Designing a minibinder against a Sphingobacterium GNAT family acetyltransferase

The surface covered by the binder centred on one helix of the target, a GNAT family acetyltransferase from Sphingobacterium, and extended over the preceding loop and neighbouring strands. The 71-residue minibinder laid its second and third helices against this surface, with its C-terminal tail reaching toward the strands. All structures and binding effects described here, however plausible, were computed rather than measured.

Target sequence: MNTLNITYAEISEAELISEIGKKSYWETYPSILTAEQIDFMLNKNYTMEAIKTLMGSGQDFYVLYEDSVAMGFVAVQVKEQTILRIEKLYLLSAAKGKGYGKRLLDFAAQLGKSRDLLKLELNVNRSNPAYHFYLKQGFLVTETVDIPYYDYVLDDYVMQKALQH

Starting binder sequence: MSELHRIYLAMTNAEKKALRRRANPKIQAVARKIAETTDEAEKARLEREYEALIDEMLEYLGGEEYYQVHP

Computed backbone of the complex, before any changes:
């Protein structure tokens, strides 16, 4: 039986998170984005230095370990005093099919509840099949957006899930 | 492997996009009806329809394994 732990990541773990993010990004986005855009996004947002900067600016990272092997992570940040925003959620391909994404979302939901926050929120690219997974987990589309981002447009759904009943 | 997932894997990227373009508005329309409905029996019927549409798409996709959030 595998032992799962989700633990707060210290700044010394920024390289691990960067490596997981880059690998998972390349497994996901070639069917959605050009290789040029993928390279740009990774060099902008997923270097060790970028991750450390986010940690210092209030983004909290949590790593999922299966028997001490890092399998994925979730990154969260409080928005507008009421929302726990999921900024990143990534799994390595070896971790897929084991319910670990649900485990990370449930962990984020519990964090939001313990902080008396009202909602989870995330953005997902409209062409990303993860949209259907988030629907199954109880998220709803609250906005459809086109976000100018350097030379690109991020064509996303904004999705939210209520934390209070 | 489900038959729907086998069909999905054989699709081109354009065909996968077309599938989502057809499915996503249907799902969202049912979600709007659920939010607008006050009758409990009709709401329950709509919720079953909503879940069925989502489950069909997840079967195409091979389950619950696609987890990624925009940075």
């Amino acid at each position: 039986m595998n032992t799962l732990n989700i633990t707060y990541a210290e700044i010394s773990e920024a390289e691990l998170i960067s490596e997981i993010g880059k690998k998972s990004y390349w497994e996901t986005y070639p069917s959605i984005l050009t290789a040029e855009q993928i390279d740009f996004m990774l060099n902008k947002n997923y270097t060790m230095e970028a991750i450390k900067t986010l940690m210092g600016s209030g983004q909290d990272f949590y790593v999922l370990y299966e028997d001490s092997v890092a399998m994925g992570f979730v990154a969260v940040q409080v928005k507008e005093q009421t929302i726990l925003r999921i900024e990143k959620l990534y799994l390595l391909s070896a971790a897929k099919g084991k319910g670990y994404g649900k485990r990370l979302l449930d962990f984020a939901a519990q964090l939001g509840k313990s902080r008396d926050l009202l909602k989870l929120e995330l953005n997902v690219n409209r062409s990303n099949p993860a949209y259907h997974f988030y629907l199954k987990q109880g998220f709803l589309v609250t906005e459809t957006v086109d976000i100018p981002y350097y030379d690109y447009v991020l064509d996303d759904y904004v999705m939210q899930k209520a934390l209070q009943h | 492997m489900s038959e729907l997932h086998r069909i999905y894997l054989a699709m081109t990227n354009a065909e996968k996009k077309a599938l989502r373009r057809r499915a996503n508005p249907k799902i969202q329309a049912v979600a709007r009806k659920i939010a607008e409905t006050t009758d409990e029996a009709e709401k329950a019927r709509l919720e079953r329809e909503y879940e069925a549409l989502i489950d069909e798409m997840l079967e195409y996709l091979g389950g619950e394994e696609y987890y990624q959030v925009h940075p």

Each design carried one mutation in the binder and was compared with the parent, meaning the best design up to that point.

The first design changed Asn24 to Ser, in the binder's second helix, and scored below the parent. Asn24 had rested against the target's Tyr131 and formed hydrogen bonds with His132 and Tyr157. Serine is shorter and offers only a hydroxyl, so it probably could not bridge these partners as the amide did. The variant's position on the target was too uncertain to confirm this.

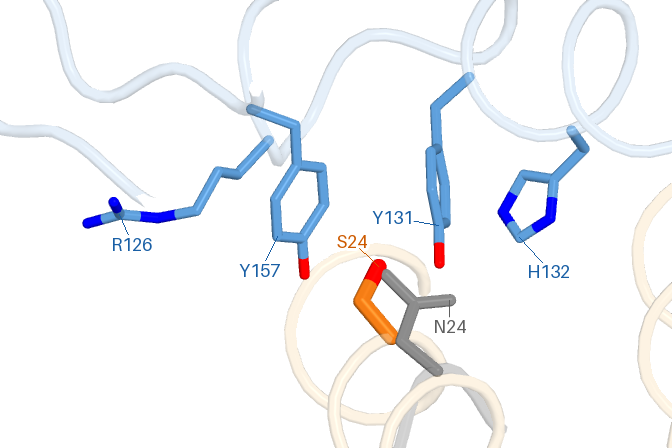
Asn24 to Ser near target Arg126, Tyr131, His132 and Tyr157, with the old side chain in gray, the new one in orange and target residues in blue. In every panel, a dashed line is a polar contact in that particular model; the text follows the consensus of the predictions, so the two can differ.

Mutating Asn13 to His, earlier in the same helix, left predicted binding essentially unchanged. Asparagine had only grazed the target's loop residue Ser31, whereas the larger histidine sat against it. Fuller contact with a small polar residue at the edge of the site apparently offered little, and Asn13 was retained.

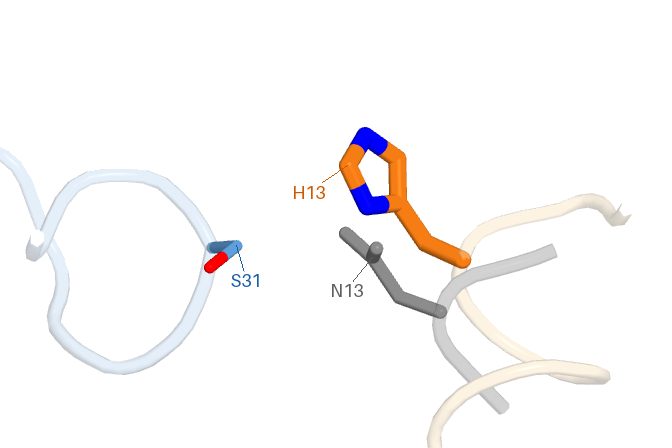
Asn13 to His beside target Ser31.

In the third helix, Ile54 to Ala was predicted to diminish binding. The isoleucine had lain against Leu135 and Lys136 on the target's central helix. No reliable arrangement emerged for the mutant complex, but alanine's methyl group would be expected to leave much of that surface uncovered. Lysine, although charged at its tip, has a hydrocarbon stem that can take part in nonpolar packing.

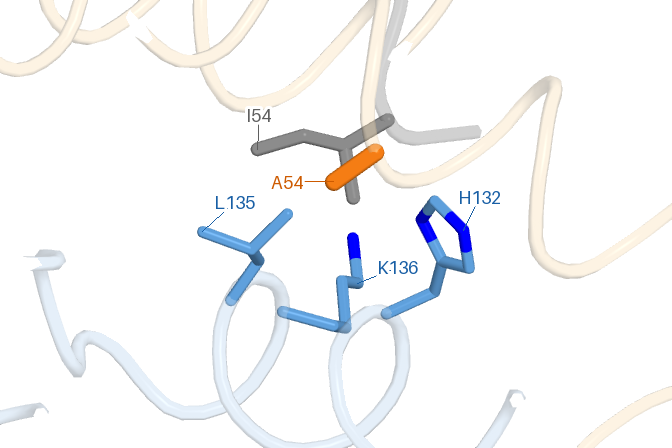
Ile54 to Ala near target His132, Leu135 and Lys136.

At the same position, Ile54 to Pro scored far below the parent. This variant also could not be placed with confidence. Like alanine, proline lacks the reach of isoleucine toward the target's Leu135 and Lys136. It also has no backbone NH to continue a helix's hydrogen bonds, so distortion of the third helix may explain the greater penalty.

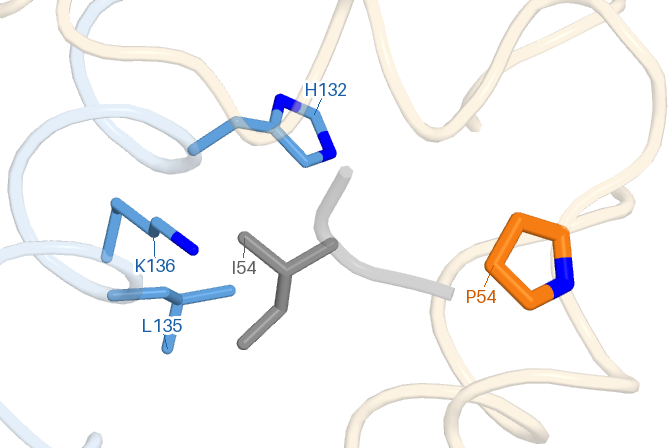
Ile54 to Pro, with the variant laid onto the parent's pose near target His132, Leu135 and Lys136.

The predicted effect of Gln28 to Arg, in the second helix, was negative. Glutamine had formed a hydrogen bond with the target's Tyr131. Its neutral amide can both donate and accept such bonds, whereas arginine is longer, charged and only a donor. A poorer fit beside the tyrosine was a reasonable inference, although the mutant's binding mode remained unresolved.

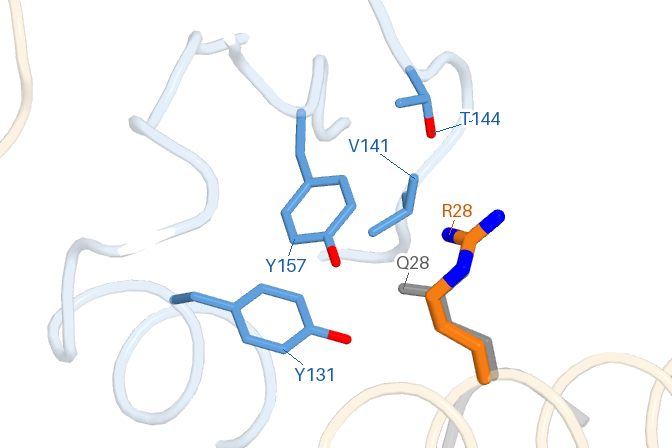
Gln28 to Arg near target Tyr131, Val141, Thr144 and Tyr157.

Replacing Glu64 with Leu, in the binder's tail, gave a design that scored below the parent. Glutamate had touched the target's Phe133, an aromatic residue that would ordinarily suit leucine. The model gave no dependable picture of the new complex, and the original contact did not explain the result.

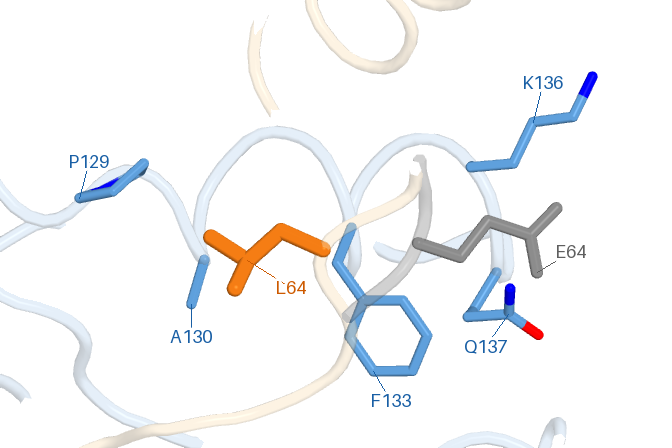
Glu64 to Leu near target Pro129, Ala130, Phe133, Lys136 and Gln137.

Asp55 to Gly, in the third helix, was predicted to diminish binding. Asp55 and the binder's Glu51 had both formed salt bridges with the target's Lys136. Glycine removed one of these negative charges and is also a poor helix former. Either change could have contributed, and with the variant's placement uncertain, the two could not be separated.

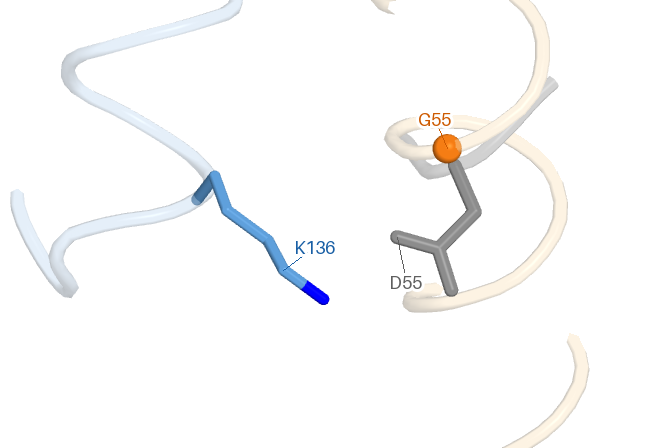
Asp55 to Gly beside target Lys136.

The next design changed Arg20 to Phe in the second helix, and its predicted effect was strongly positive. Arginine had donated a hydrogen bond to the backbone of the target's Ser127. Phenylalanine instead settled against Ser127, Pro129 and His132, where the loop leads into the central helix. Proline and histidine rings are good partners for an aromatic ring, and covering them was probably worth more than a hydrogen bond made by a flexible, charged side chain.

Other contacts shifted as well. The binder's Lys17 reached the target's Ser127, Glu65 replaced Glu64 against Phe133, and the backbone of Val69 gained a hydrogen bond to Tyr29, while the binder's Leu61 lost contact with His132. The Phe20 design became the parent.

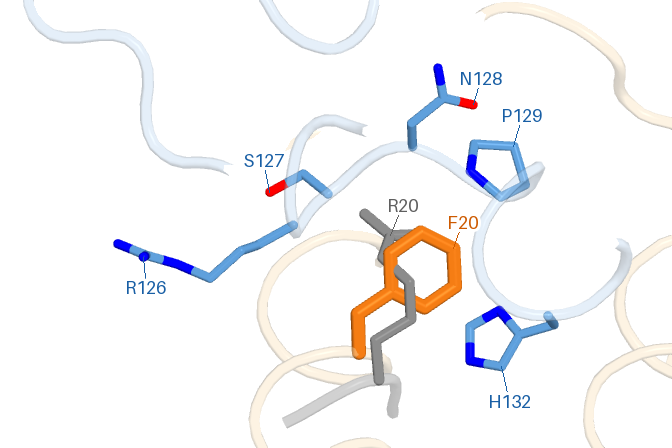
Arg20 to Phe beside the target stretch from Arg126 to Pro129, together with His132.

On this background, Asn24 to Asp scored below the parent. Asn24 now made hydrogen bonds to the target's Arg126 backbone as well as to His132 and Tyr157. Aspartate stayed against Tyr131 and kept the bond to Tyr157, but lost the bonds to Arg126 and His132. Elsewhere, the binder's Leu61 regained His132 and Glu65 left Phe133. Aspartate has nearly the shape of asparagine but carries a charge and cannot donate side-chain hydrogen bonds. Together with the serine result, this suggested that the position needed both the reach and the donor group of the amide.

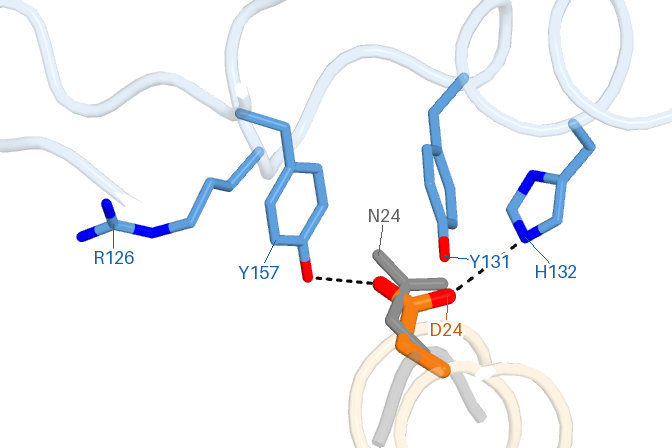
Asn24 to Asp among target Arg126, Tyr131, His132 and Tyr157.

For Tyr66 to Arg, in the tail, the predicted effect was negative. The tyrosine had covered the target's Pro129 and Ala130, at the start of the central helix. Arginine gave up those contacts and only brushed Lys96. The small nonpolar patch seemed better served by an aromatic ring than by a long, charged chain.

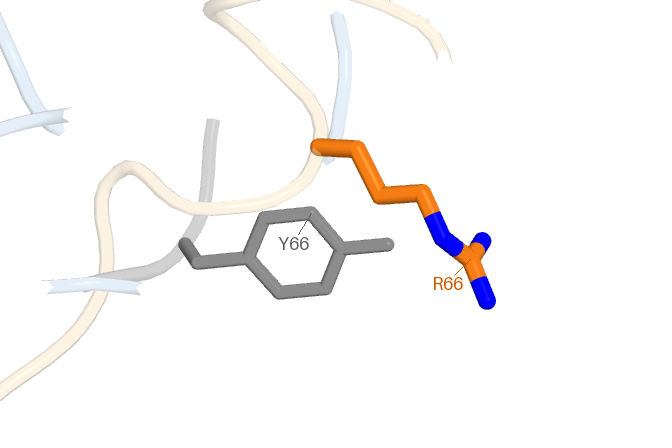
Tyr66 to Arg, with the old binder laid onto the new pose and no target residue close enough to be drawn.

Tyr50 to Arg, in the third helix, was predicted to diminish binding. Both side chains made only glancing contact with the target's Leu135, Phe139 and Leu140, and the binder's Glu51 gained some contact with Lys136. These contacts did not account for the decline, although a charge beside nonpolar residues may have been unfavorable.

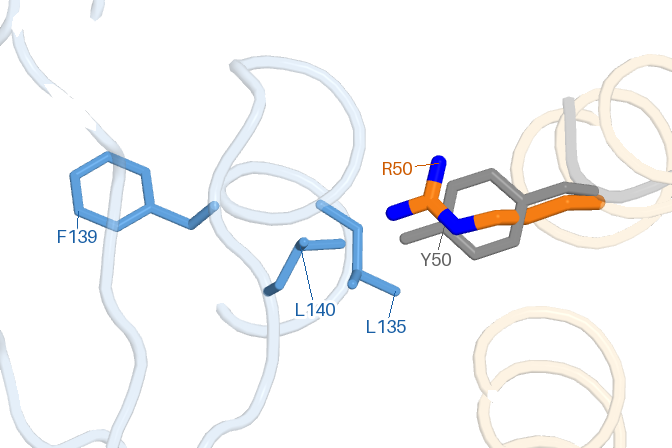
Tyr50 to Arg near target Leu135, Phe139 and Leu140.

A design with Gln68 changed to Phe scored about level with the parent. This tail glutamine had lain against the target's Thr28 and Tyr90, and phenylalanine kept both contacts while extending to Ser24. Adding a ring in these fairly polar surroundings brought no clear predicted benefit, so Gln68 stayed.

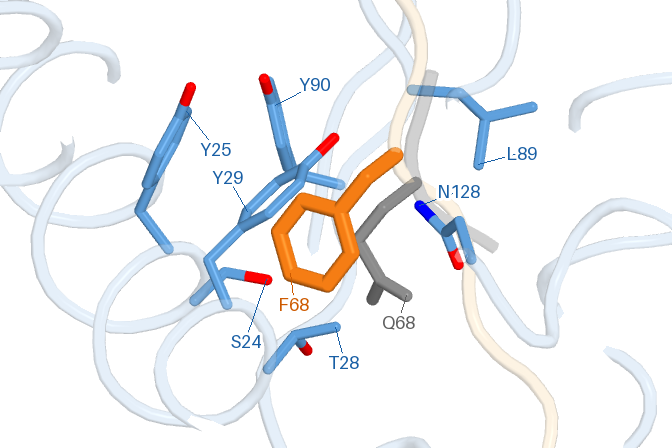
Gln68 to Phe with nearby target residues including Ser24, Thr28 and Tyr90.

Met57 to Tyr, in the third helix, had a strongly negative predicted effect. Methionine had rested against the target's His132, which the binder's Phe20 and Asn24 also contacted. A slender, flexible chain can adapt to such close quarters, whereas a rigid tyrosine ring may have crowded them. This remained an inference, since no trustworthy pose was found for the mutant.

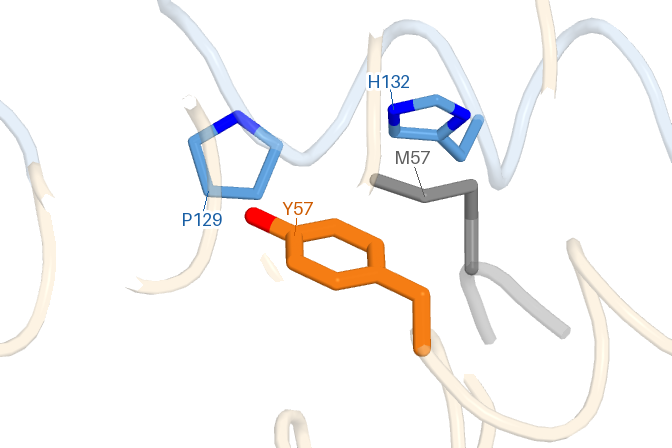
Met57 to Tyr near target Pro129 and His132.

Near the end of the tail, His70 to Gly was predicted to boost binding. The histidine had formed its hydrogen bonds through its backbone, to the side chains of the target's Tyr46 and Tyr90 and to the backbone of Asn123. Glycine kept the bond to Tyr90 and exchanged the others for one to Tyr29, which the binder's Val69 relinquished. Val69 gained contact with the target's Val124, and the backbone of the binder's Tyr67 gained a hydrogen bond to Tyr134.

Glycine's small size and conformational freedom probably let the tail seat more closely. That freedom, a likely liability within a helix at position 55, could be useful in a loop that bound through its main chain. Gly70 was carried forward alongside Phe20.

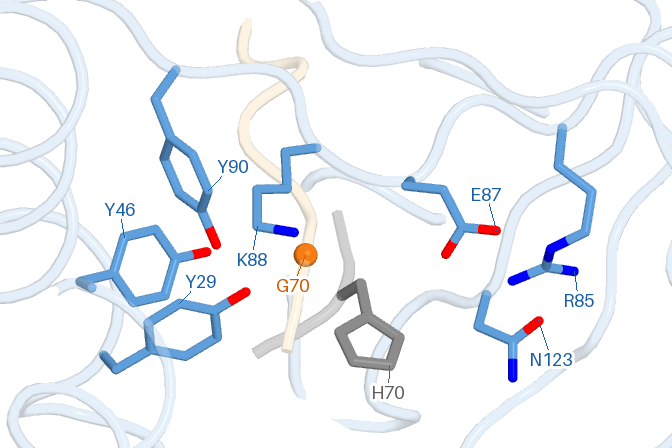
His70 to Gly with surrounding target residues including Tyr29, Tyr46, Tyr90 and Asn123.

Back in the second helix, Gln28 to Trp scored far below the new parent. Glutamine had been hydrogen bonded to the target's Tyr131 and Tyr157 and had rested against Val141 and Tyr157. Tryptophan kept the Tyr131 bond and the Val141 contact but lost Tyr157. Further along the helix, the binder's Asn24 lost its bond to the Arg126 backbone, and Lys17 lost its backbone partner and packing contact at the target's Ile32. The bulky indole may have displaced the helix. With arginine also disfavored, the site appeared to prefer a modestly sized neutral amide.

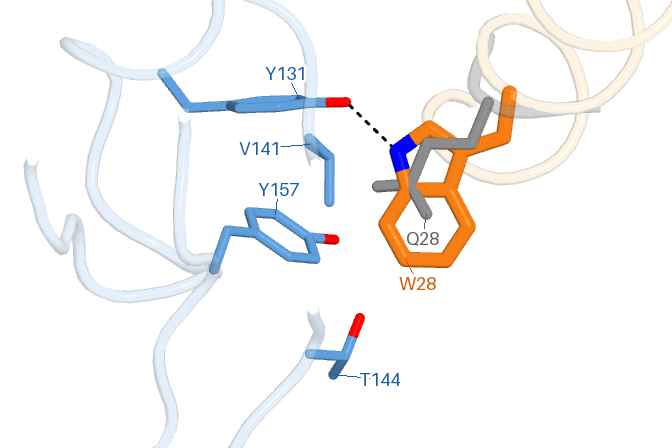
Gln28 to Trp near target Tyr131, Val141, Thr144 and Tyr157.

The neighbouring mutation Ile27 to Ser was predicted to diminish binding sharply. Ile27 had shared the target's Leu135 with the binder's Ile54. The mutant could not be positioned reliably, but a small polar serine would be expected to cover the leucine poorly and might also loosen the packing between the binder's own helices.

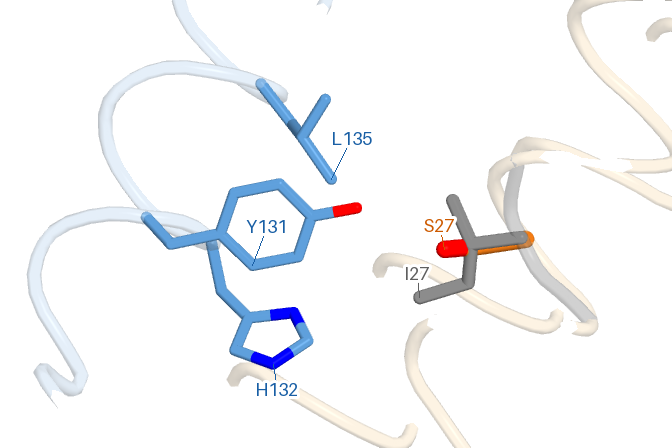
Ile27 to Ser, with the variant laid onto the parent's pose near target Tyr131, His132 and Leu135.

In the tail, Tyr67 to Leu had a negative predicted effect. Tyrosine had nestled among the target's Leu89, Gly101, Lys102, Leu105, Phe133, Tyr134 and Gln137, with a side-chain hydrogen bond to Gln137 and a backbone bond to Tyr134. Leucine retained Leu89, Gly101 and Phe133 and reached Leu91, but lost the rest. The tail formed new backbone bonds with the target's Leu89 and Tyr90, and the binder's Pro71 reached Tyr149, yet its Leu58, Leu61 and Tyr66 all lost contact with Phe133. Nonpolar character alone seemed insufficient for a pocket that suited a long ring with a polar tip.

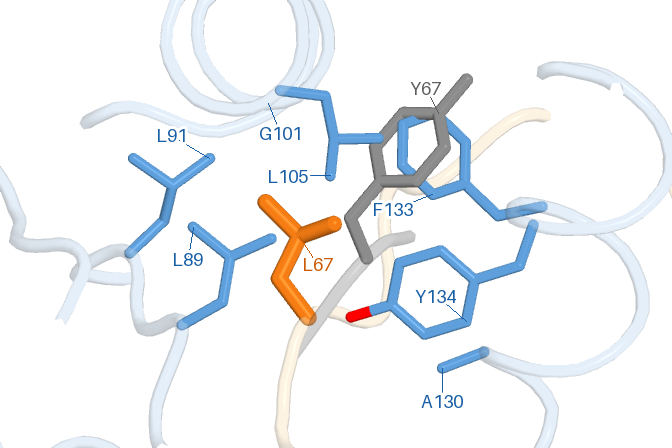
Tyr67 to Leu among target residues including Leu89, Leu91, Gly101, Leu105, Phe133 and Tyr134.

The design carrying Ile27 to Lys scored below the parent. Lysine still lay against the target's Leu135, but the binder's Asn24 lost its hydrogen bond to His132. The hydrocarbon stem of lysine may have replaced part of the isoleucine surface, which would explain a smaller penalty than that of serine. Both results pointed to a preference for a substantial nonpolar side chain.

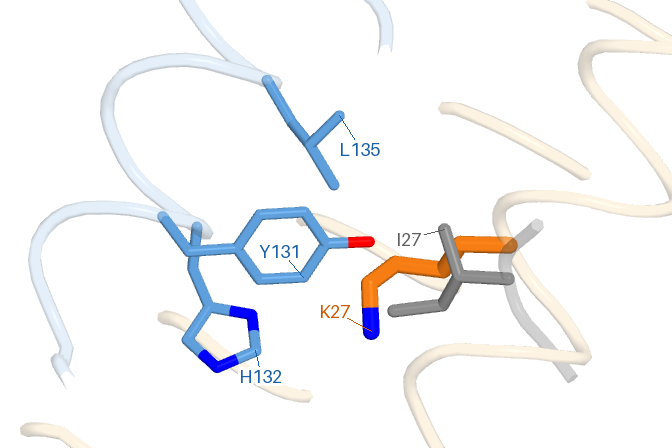
Ile27 to Lys near target Tyr131, His132 and Leu135.

Changing Val69 to Ile in the tail was predicted to boost binding. Valine had sat against the target's Val124 and Tyr134, while its backbone formed hydrogen bonds with the Leu89 backbone and the Tyr90 side chain. Isoleucine preserved all of these and also reached Leu122. Its extra carbon probably filled spare nonpolar space, while the same branching near the backbone maintained the tail's shape. Ile69 was kept.

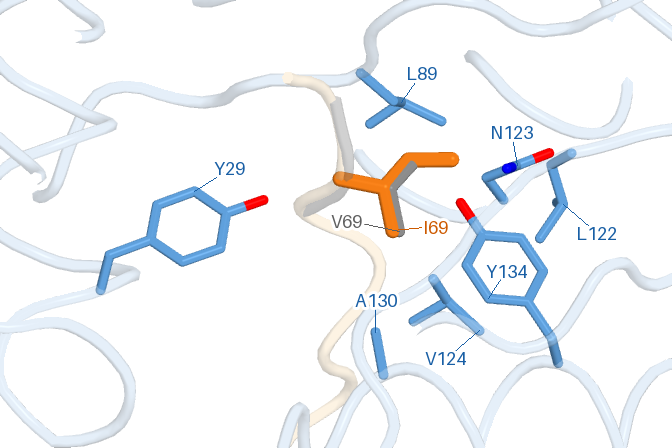
Val69 to Ile among target residues including Leu89, Leu122, Val124 and Tyr134.

The best design overall thus combined Arg20 to Phe, His70 to Gly and Val69 to Ile. It scored far above the starting binder, and its interface was modelled with confidence.

Final binder sequence: MSELHRIYLAMTNAEKKALFRRANPKIQAVARKIAETTDEAEKARLEREYEALIDEMLEYLGGEEYYQIGP

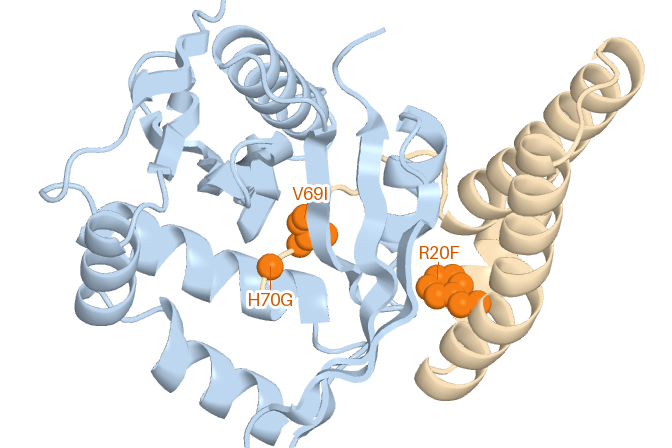
The final complex, with the target in pale blue, the binder in pale orange and the side chains that differ from the start as orange spheres.

Taken together, the predictions favored a binder that surrounded the target's central helix with closely fitted side chains. In the binder's helices, they favored an aromatic ring at position 20 against the target's Pro129 and His132, nonpolar bulk at 27 and 54 over Leu135, and a flexible methionine at 57 beside His132. The preferred polar groups were neutral amides at 24 and 28, bonding around the target's Tyr131 and Tyr157, and an acidic residue at 55 facing Lys136. In the tail, they favored tyrosine at 66 over the target's Pro129 and Ala130, tyrosine at 67 in the pocket bounded by Leu89 and Gln137, isoleucine at 69 reaching Leu122, and glycine at 70, where the backbone did the bonding.

The predictions argued against shrinking the nonpolar anchors, placing proline or glycine within the third helix, and forcing large rings into positions 28 or 57. They also disfavored new charges at 24, 27, 28, 50 and 66, and leucine at 64. Larger side chains at 13 and 68 made little difference, so added contact appeared useful only where it matched the shape and chemistry of the target.